The binder covered a surface of the target, a penicillin-binding protein transpeptidase domain-containing protein, where a polar pocket lay between two patches of aromatic and charged side chains. The 91-residue minibinder reached the pocket with helix 1, while helices 2 and 3 met the flanking patches. All structures and binding changes described here were computed, not measured.

Target sequence: MSSSSFMQVFGAATARLFALSGLVFFASGAVADPIDVSDTVAAAGVQVTASTIVVRRLSDNQMWVSNADRSNQRYSPASTSKIPHTLIALQTGVAQPDTVFEWDGKRRTFDGWNRDHSLSSAFPNSVVWVYQEIARRVGLAGMTEWLGRFDYGNAEAGTEATLTTYWLDDTLQISAVEQTDFLKRLSRRDLSLSDETYSAADTIMQSDAGDGWTMYSKTGWRFRRDGMDIGWYVGWLRCSAETYLFAFNLDMPDRSYVDLRRSTSYAVLEAMGAFDCP

Starting binder sequence: MKDKYGFTEEIQQEIMEGTFEYLFELLQEYIKELDESGIELSKEERNEILKKKAKKDAVDVIAKELGVEDLKYIESILDDALDEFFKNNLN

Co-folded model of the target and the binder:
């Protein structure tokens, strides 16, 4: 049935294609209605009204959404900001994948801080001080310009007084929809970066893989002084020739919610058949 | 690899980053109040006052965030975060 039903729209023969075709093509060619995945989110143990997920299939821009209103609300990206920050470091030449950030030799509580880091090791396990050094080397004007070029949320980078801290508060904010818009441009290599930067980013950001698929992702956890913590899981799943962009955020009343960032996102992708790679 | 509370290295990173974000928000008010007090302090004296106050005010909150009752462990995390904060943020 498919296309004739579509043409029936049809009927008013009016030339839907024709009358105002330039503008109506915009409407008819733009996007299929989003598919609601809130039942899957709820089944994963997440309160739908306190969360949102957006998934976009790259080939046709089909969307799957839970809690569409929240998908447009901006939150601090927390650690998900390491995605654009890593791209900036690579593109400006401030760091290469194997650039060594030397440990100062002072024993700290978390072992992940008690060793030298490369940019490749810093992304999945990075300590904040690596990304603070990146910000100092790029400078406030540079960071502000790049976030604007990326159209990354509100693109706010703070002030000179807070150059190494601006991404540690609510100054920089982004919605789930905006995360997927940015990730779409990243995955299509449409951010005006060098091929070397894109290739390095793919290597650095790969977090998981299976039969025919590869996951590229970053978690986030925004501690709130006066309010509800926010968790993030964002990225893209490459499945044969197809790519799915995704961004999930949720309220985290306590630590038991931390694992739900990844597990809920995987449950939604799995229910869509996104891991079934030809 | 996990620590004694089951924190993988990825979670350890997120804890530290979240702790930085929390401390930054907390310290902005204290820094403003201390600087406006007119008290003459060396940079090191000022930073020690701010570290002690922030640590005291944050310990129970971070312990609750992490579901950890070992306050010495939480204090060591806060000490690490505060030391790095003041090393890199030279108000």
């Amino acid at each position: 049935m498919s296309s004739s039903s579509f043409m029936q729209v049809f009927g008013a023969a009016t030339a839907r294609l024709f009358a105002l075709s330039g503008l109506v093509f915009f409407a008819s060619g733009a996007v299929a209605d989003p598919i609601d995945v809130s039942d899957t989110v709820a089944a994963a143990g997440v309160q739908v009204t306190a969360s949102t997920i957006v998934v976009r299939r790259l080939s046709d821009n089909q969307m799957w959404v839970s809690n569409a209103d929240r998908s447009n609300q901006r939150y601090s990206p927390a650690s998900t900001s390491k995605i654009p920050h890593t791209l900036i470091a690579l593109q400006t030449g401030v760091a290469q994948p194997d650039t060594v950030f030397e440990w100062d030799g002072k024993r700290r509580t978390f072992d992940g801080w008690n060793r030298d880091h490369s940019l490749s090791s810093a992304f999945p396990n990075s300590v904040v001080w690596v990304y603070q050094e990146i910000a100092r080397r790029v400078g406030l004007a540079g960071m502000t310009e790049w976030l604007g070029r990326f159209d990354y949320g509100n693109a706010e980078a703070g002030t000179e007084a807070t150059l190494t801290t601006y991404w540690l508060d609510d100054t920089l904010q982004i919605s789930a929809v905006e995360q997927t818009d940015f990730l779409k441009r990243l995955s299509r290599r449409d951010l005006s970066l060098s091929d070397e930067t894109y290739s390095a980013a793919d290597t650095i950001m790969q977090s998981d893989a299976g039969d025919g698929w590869t996951m590229y992702s970053k978690t986030g956890w925004r501690f709130r002084r006066d309010g509800m913590d926010i968790g993030w899981y964002v990225g893209w799943l490459r499945c044969s020739a197809e790519t799915y962009l995704f961004a999930f955020n949720l309220d985290m009343p306590d630590r038991s919610y931390v694992d739900l960032r990844r597990s809920t996102s995987y449950a939604v992708l799995e229910a869509m058949g996104a891991f079934d790679c030809p | 690899m996990k620590d004694k509370y089951g924190f993988t290295e990825e979670i350890q990173q997120e804890i530290m980053e979240g702790t930085f974000e929390y401390l930054f928000e907390l310290l902005q008010e204290y820094i403003k109040e201390l600087d406006e007090s007119g008290i003459e302090l060396s940079k090191e004296e000022r930073n020690e006052i701010l570290k002690k106050k922030a640590k005291k005010d944050a310990v129970d909150v971070i312990a609750k965030e992490l579901g950890v009752e070992d306050l010495k462990y939480i204090e060591s995390i806060l000490d690490d975060a505060l030391d790095e904060f003041f090393k890199n943020n030279l108000n």

Each round mutated the baseline, meaning the best binder design up to that point.

## Round 1: E65K

Variant E65K gave a large gain in predicted affinity and became the baseline. On helix 2, the glutamate had sat near target D229, negative against negative. Lysine kept the packing on target F223, formed a salt bridge with D229 and added hydrogen bonds to the target backbone at R224 and R255. Turning repulsion into attraction probably drove the gain.

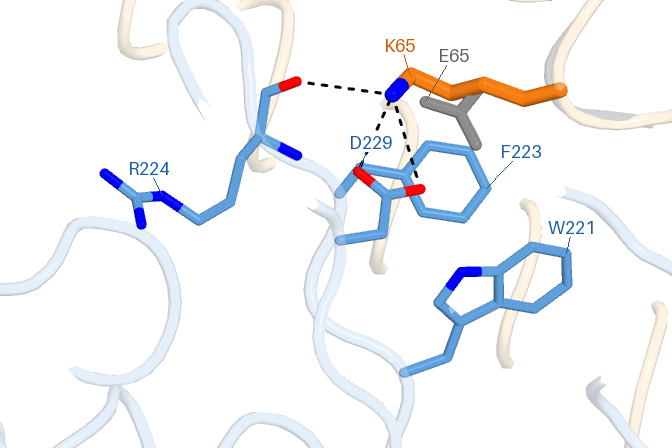
E65K beside target F223, R224 and D229, with the old side chain gray, the new one orange and target residues blue. Dashes in these pictures mark polar contacts in a single prediction; the text goes by what most predictions agree on, which may be fewer bonds.

## Round 2: E17Q, S76H, N88D

Engineered into the baseline, E17Q, S76H and N88D roughly preserved predicted binding and were not kept. In the pocket, Q17 traded a salt bridge to target K82 for a hydrogen bond and lost target S79. On helix 3, H76 kept only its backbone bond to target T109, while D88 gained a salt bridge with target R136. Losses and gains may have cancelled.

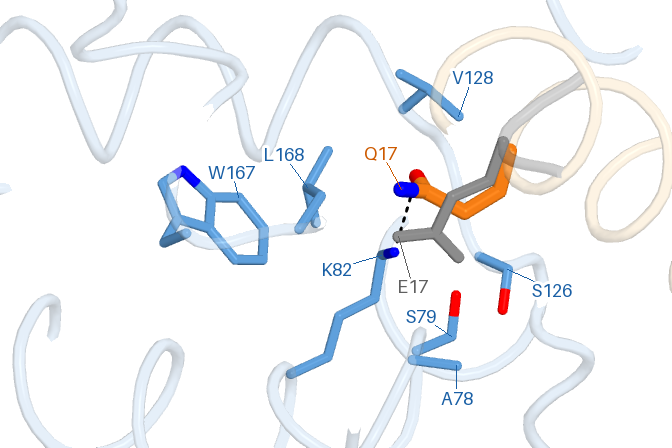
E17Q among target S79, K82, V128 and L168.

## Round 3: E29R

If tested, E29R was expected to come out about level with the baseline, which stayed. This helix 1 mutation replaced a salt bridge to target R225 with neighbouring positive charges, so that pairing apparently contributed little.

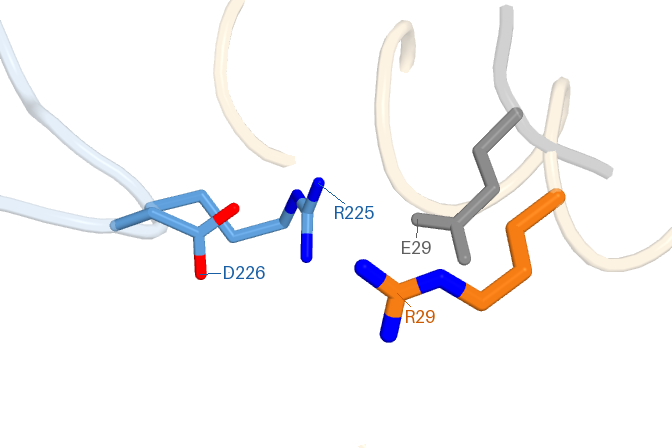
E29R near target R225 and D226.

## Round 4: I77E

Variant I77E showed a loss of predicted affinity and was dropped. On helix 3, isoleucine had rested against target T109 and F110. Glutamate instead paired with target R108 and bonded to the T109 backbone, while binder I15 also lost F110. The new polar contacts seemingly could not replace hydrophobic cover of that ring.

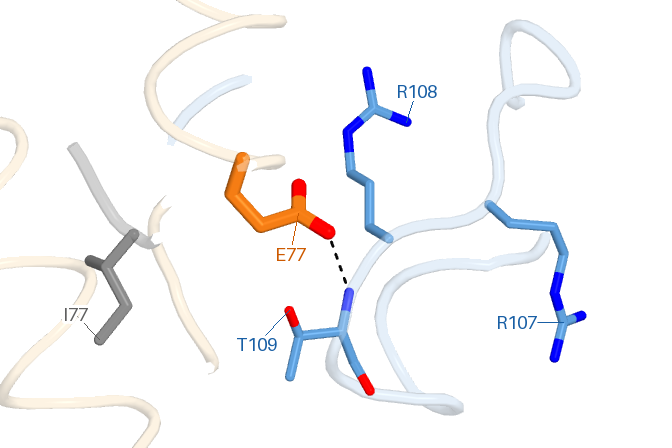
I77E near target R108 and T109, with the old binder laid onto the new pose.

## Round 5: I62T, K65F, D83Y

Built into the baseline, I62T, K65F and D83Y greatly loosened predicted binding and were discarded. Binder T62 only grazed target F223. F65 packed broadly but gave up the salt bridge to target D229, and Y83 on helix 3 likewise swapped its bridge to target K106 for packing. No single mutation could be blamed.

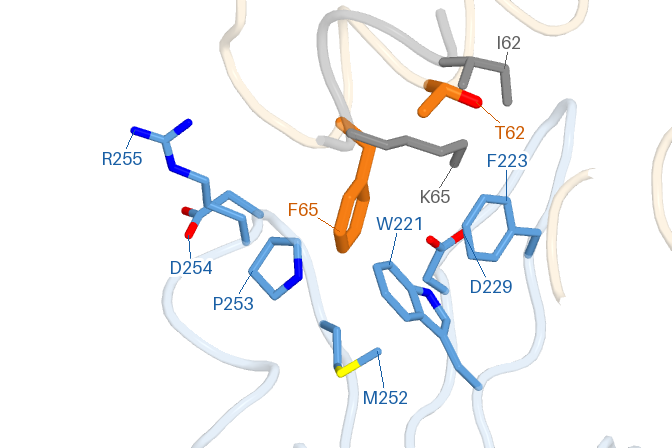
K65F and I62T around target W221, F223, D229 and R255.

## Round 6: D3T, E17P, I62T

The combination of D3T, E17P and I62T was expected to fall far behind the baseline and was set aside. It could not be placed reliably on the target, leaving its contacts unknown. Binder loop residue D3 had been peripheral, but E17 had engaged target S79 and K82, and I62 target F223. Proline may have distorted helix 1, although its effect was not isolated.

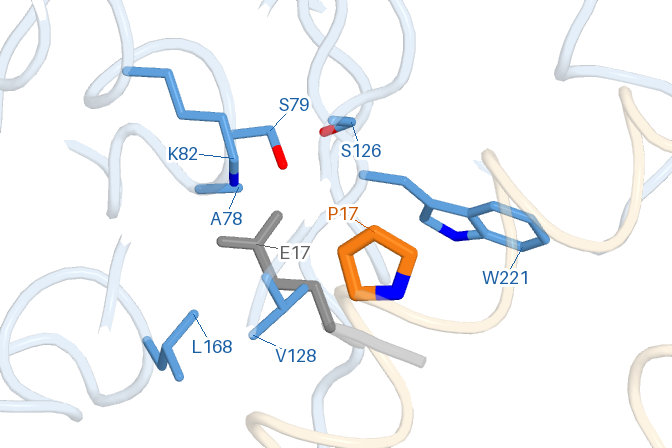
E17P near target S79, K82 and V128, with the variant laid onto the earlier design's pose.

## Round 7: G18V

Variant G18V lost predicted affinity and was not retained. On helix 1, valine pressed against target W221 and F223, which glycine had scarcely reached. However, binder Y5 and E10 lost hydrogen bonds to target R255 and T219, suggesting that the added bulk nudged the binder out of position.

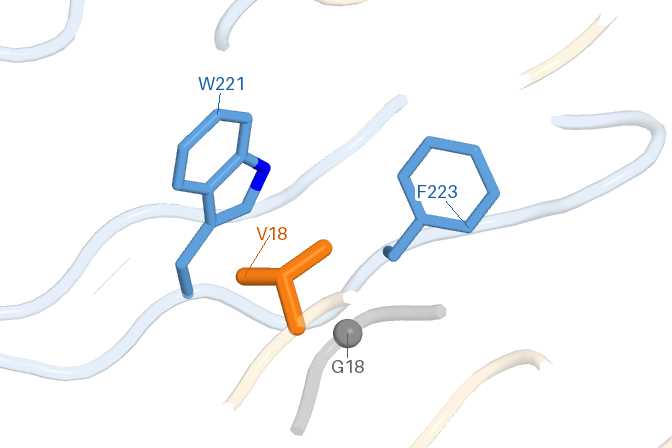
G18V beside target W221 and F223.

## Round 8: L66E

Introduced into the baseline, L66E weakened predicted binding and was rejected. The helix 2 leucine had covered target W221 and made a backbone hydrogen bond to target R255. Glutamate kept neither contact, plausibly because a carboxylate is a poor partner for a tryptophan face.

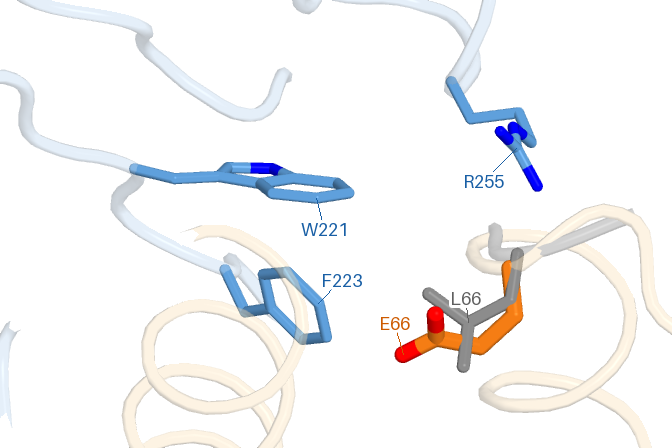
L66E near target W221, F223 and R255.

## Round 9: F20I, G67L, E84N

Together, F20I, G67L and E84N were predicted to come out ahead of the baseline, and all were carried forward. I20 on helix 1 gave up packing on target T165, while L67, in a loop, lay against target D254 and R255, where glycine had offered almost nothing. On helix 3, N84 lost contacts with target R108 and W113, but escaped the like charge of target D104 and hydrogen-bonded to target Q132. Added packing and reduced repulsion could both have helped.

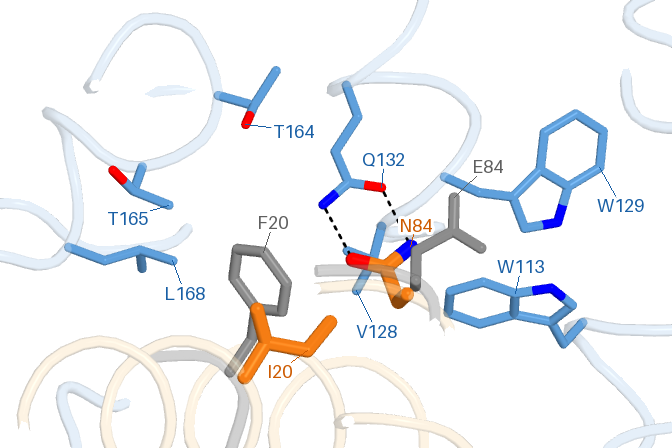
E84N and F20I among target W113, V128, Q132 and T165.

## Round 10: I62V

Variant I62V gave near parity in predicted affinity, leaving the baseline unchanged. The shorter side chain on helix 2 no longer touched target F223 consistently, so that contact appeared dispensable.

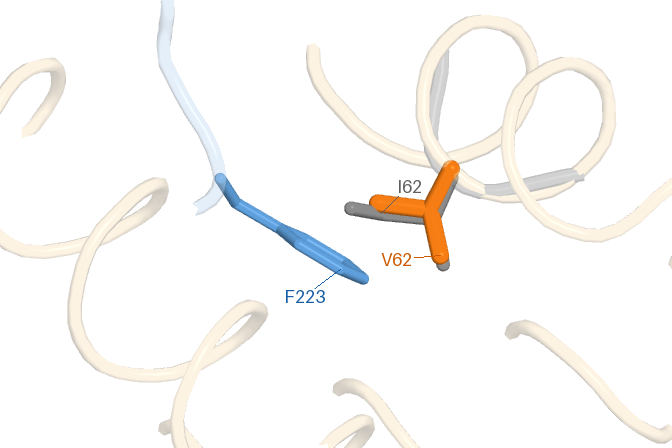
I62V beside target F223.

## Round 11: I62S

Engineered into the baseline, I62S sharply loosened predicted binding and was dropped. Serine lost target F223, but so had valine, so that loss could not explain the difference. Binder E10 and E14 also slipped off target N125 and G220. Perhaps position 62 needed a hydrophobic side chain to support the binder's own fold.

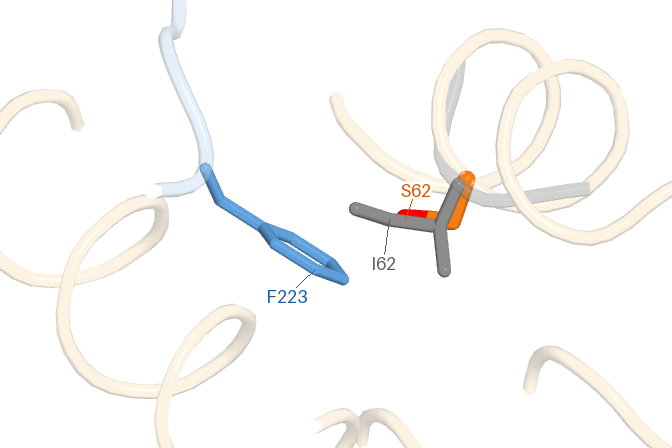
I62S beside target F223.

## Round 12: F7W

If tested, F7W was expected to finish about even with the baseline, and it was not adopted. The larger loop residue kept target R255 and reached target F110, but binder Y5 and L67 lost contacts with R255, possibly offsetting the addition.

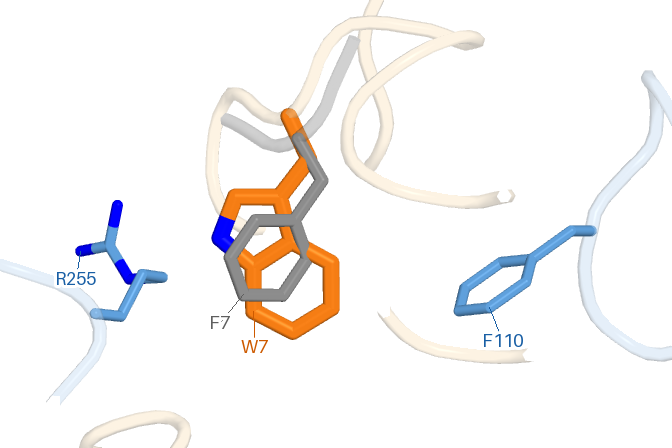
F7W with target F110 and R255.

## Round 13: S76Y

Variant S76Y left predicted affinity about the same, so the baseline stood. On helix 3, tyrosine kept the backbone hydrogen bond to target T109 and replaced serine's side-chain bond with packing, apparently an even exchange.

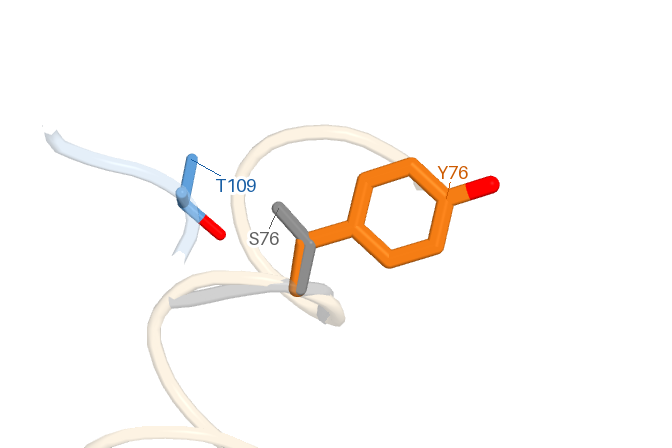
S76Y beside target T109.

## Round 14: E21G

Placed in the baseline, E21G tightened predicted binding and was carried forward. The helix 1 glutamate had leaned on target L168 and D169, close to the latter's negative charge. Glycine only brushed L168, and binder F24 settled against target A161, T162 and T165. Relief of repulsion and this closer fit probably outweighed contacts lost elsewhere, including that of binder E14 with target W221.

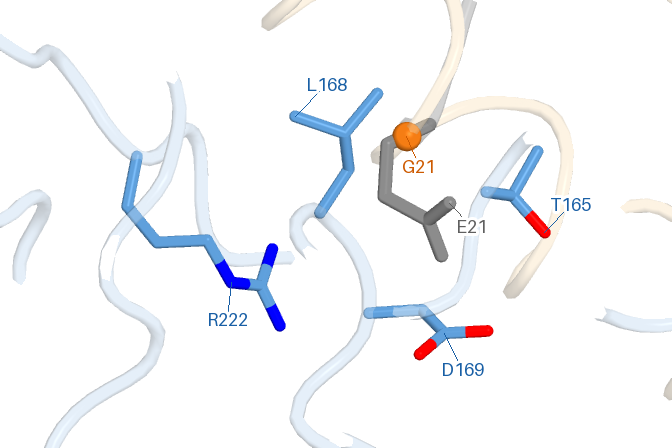
E21G near target T165, L168, D169 and R222.

## Round 15: Y22F

Y22F was predicted to run about level with the baseline and was not kept. Either ring on helix 1 lay against target R224 and R225, suggesting that the hydroxyl mattered little.

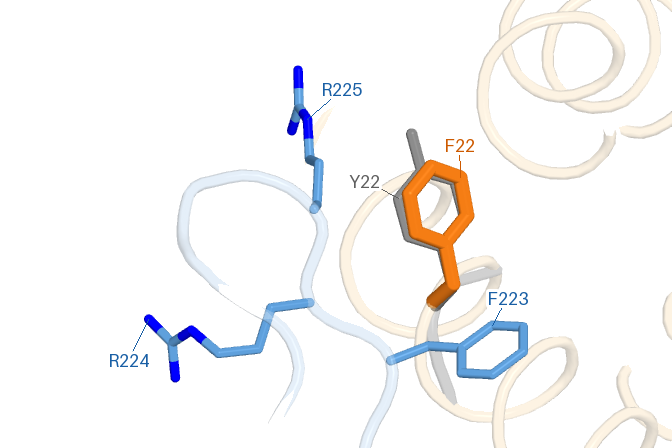
Y22F beside target F223, R224 and R225.

## Round 16: Y5W, I20V, L67F

The variant with Y5W, I20V and L67F showed near parity in predicted affinity, and the baseline remained. In the binder's loops, W5 retained the backbone bond to target R255, and F67 the packing on target D254 and R255. V20, like isoleucine, made only glancing contact. These similar roles may explain the similar result.

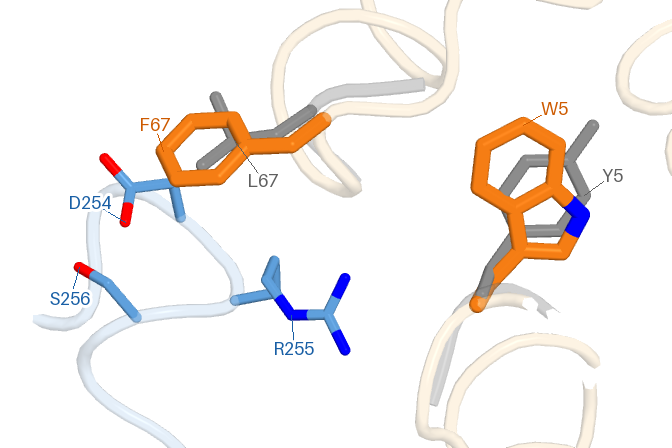
L67F and Y5W around target D254, R255 and S256.

## What the predictions favored

The best design overall came from round 14 and carried F20I, E21G, E65K, G67L and E84N. Its predicted binding was far better than that of the start, and its interface was modelled with confidence.

Final binder sequence: MKDKYGFTEEIQQEIMEGTIGYLFELLQEYIKELDESGIELSKEERNEILKKKAKKDAVDVIAKKLLVEDLKYIESILDDALDNFFKNNLN

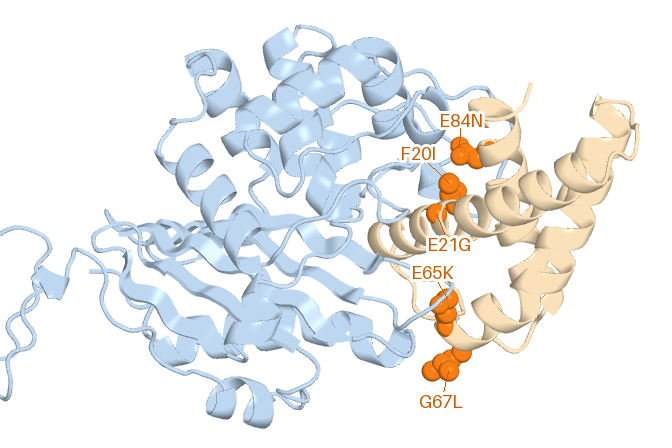
The final complex, with the target pale blue, the binder pale orange and side chains that differ from the start as orange spheres.

In the favored design, binder E10, E14 and E17 offered acidic side chains to target K218, R261 and K82 respectively, though none was mutated alone. Hydrophobic residues covered the flanking rings, with binder I15, M16 and I77 on target F110, and binder L66 on target W221.

The predictions favored lysine at binder position 65, opposite target D229, glycine at 18 and 21, and isoleucine or valine at 62. They favored binder I20, L67 and N84 as a group, and tolerated the alternatives tried at 7, 22, 29 and 76. They argued against glutamate facing target D169 or D229, glutamate at binder positions 66 and 77, added bulk at 18, serine at 62 and, less certainly, proline at 17.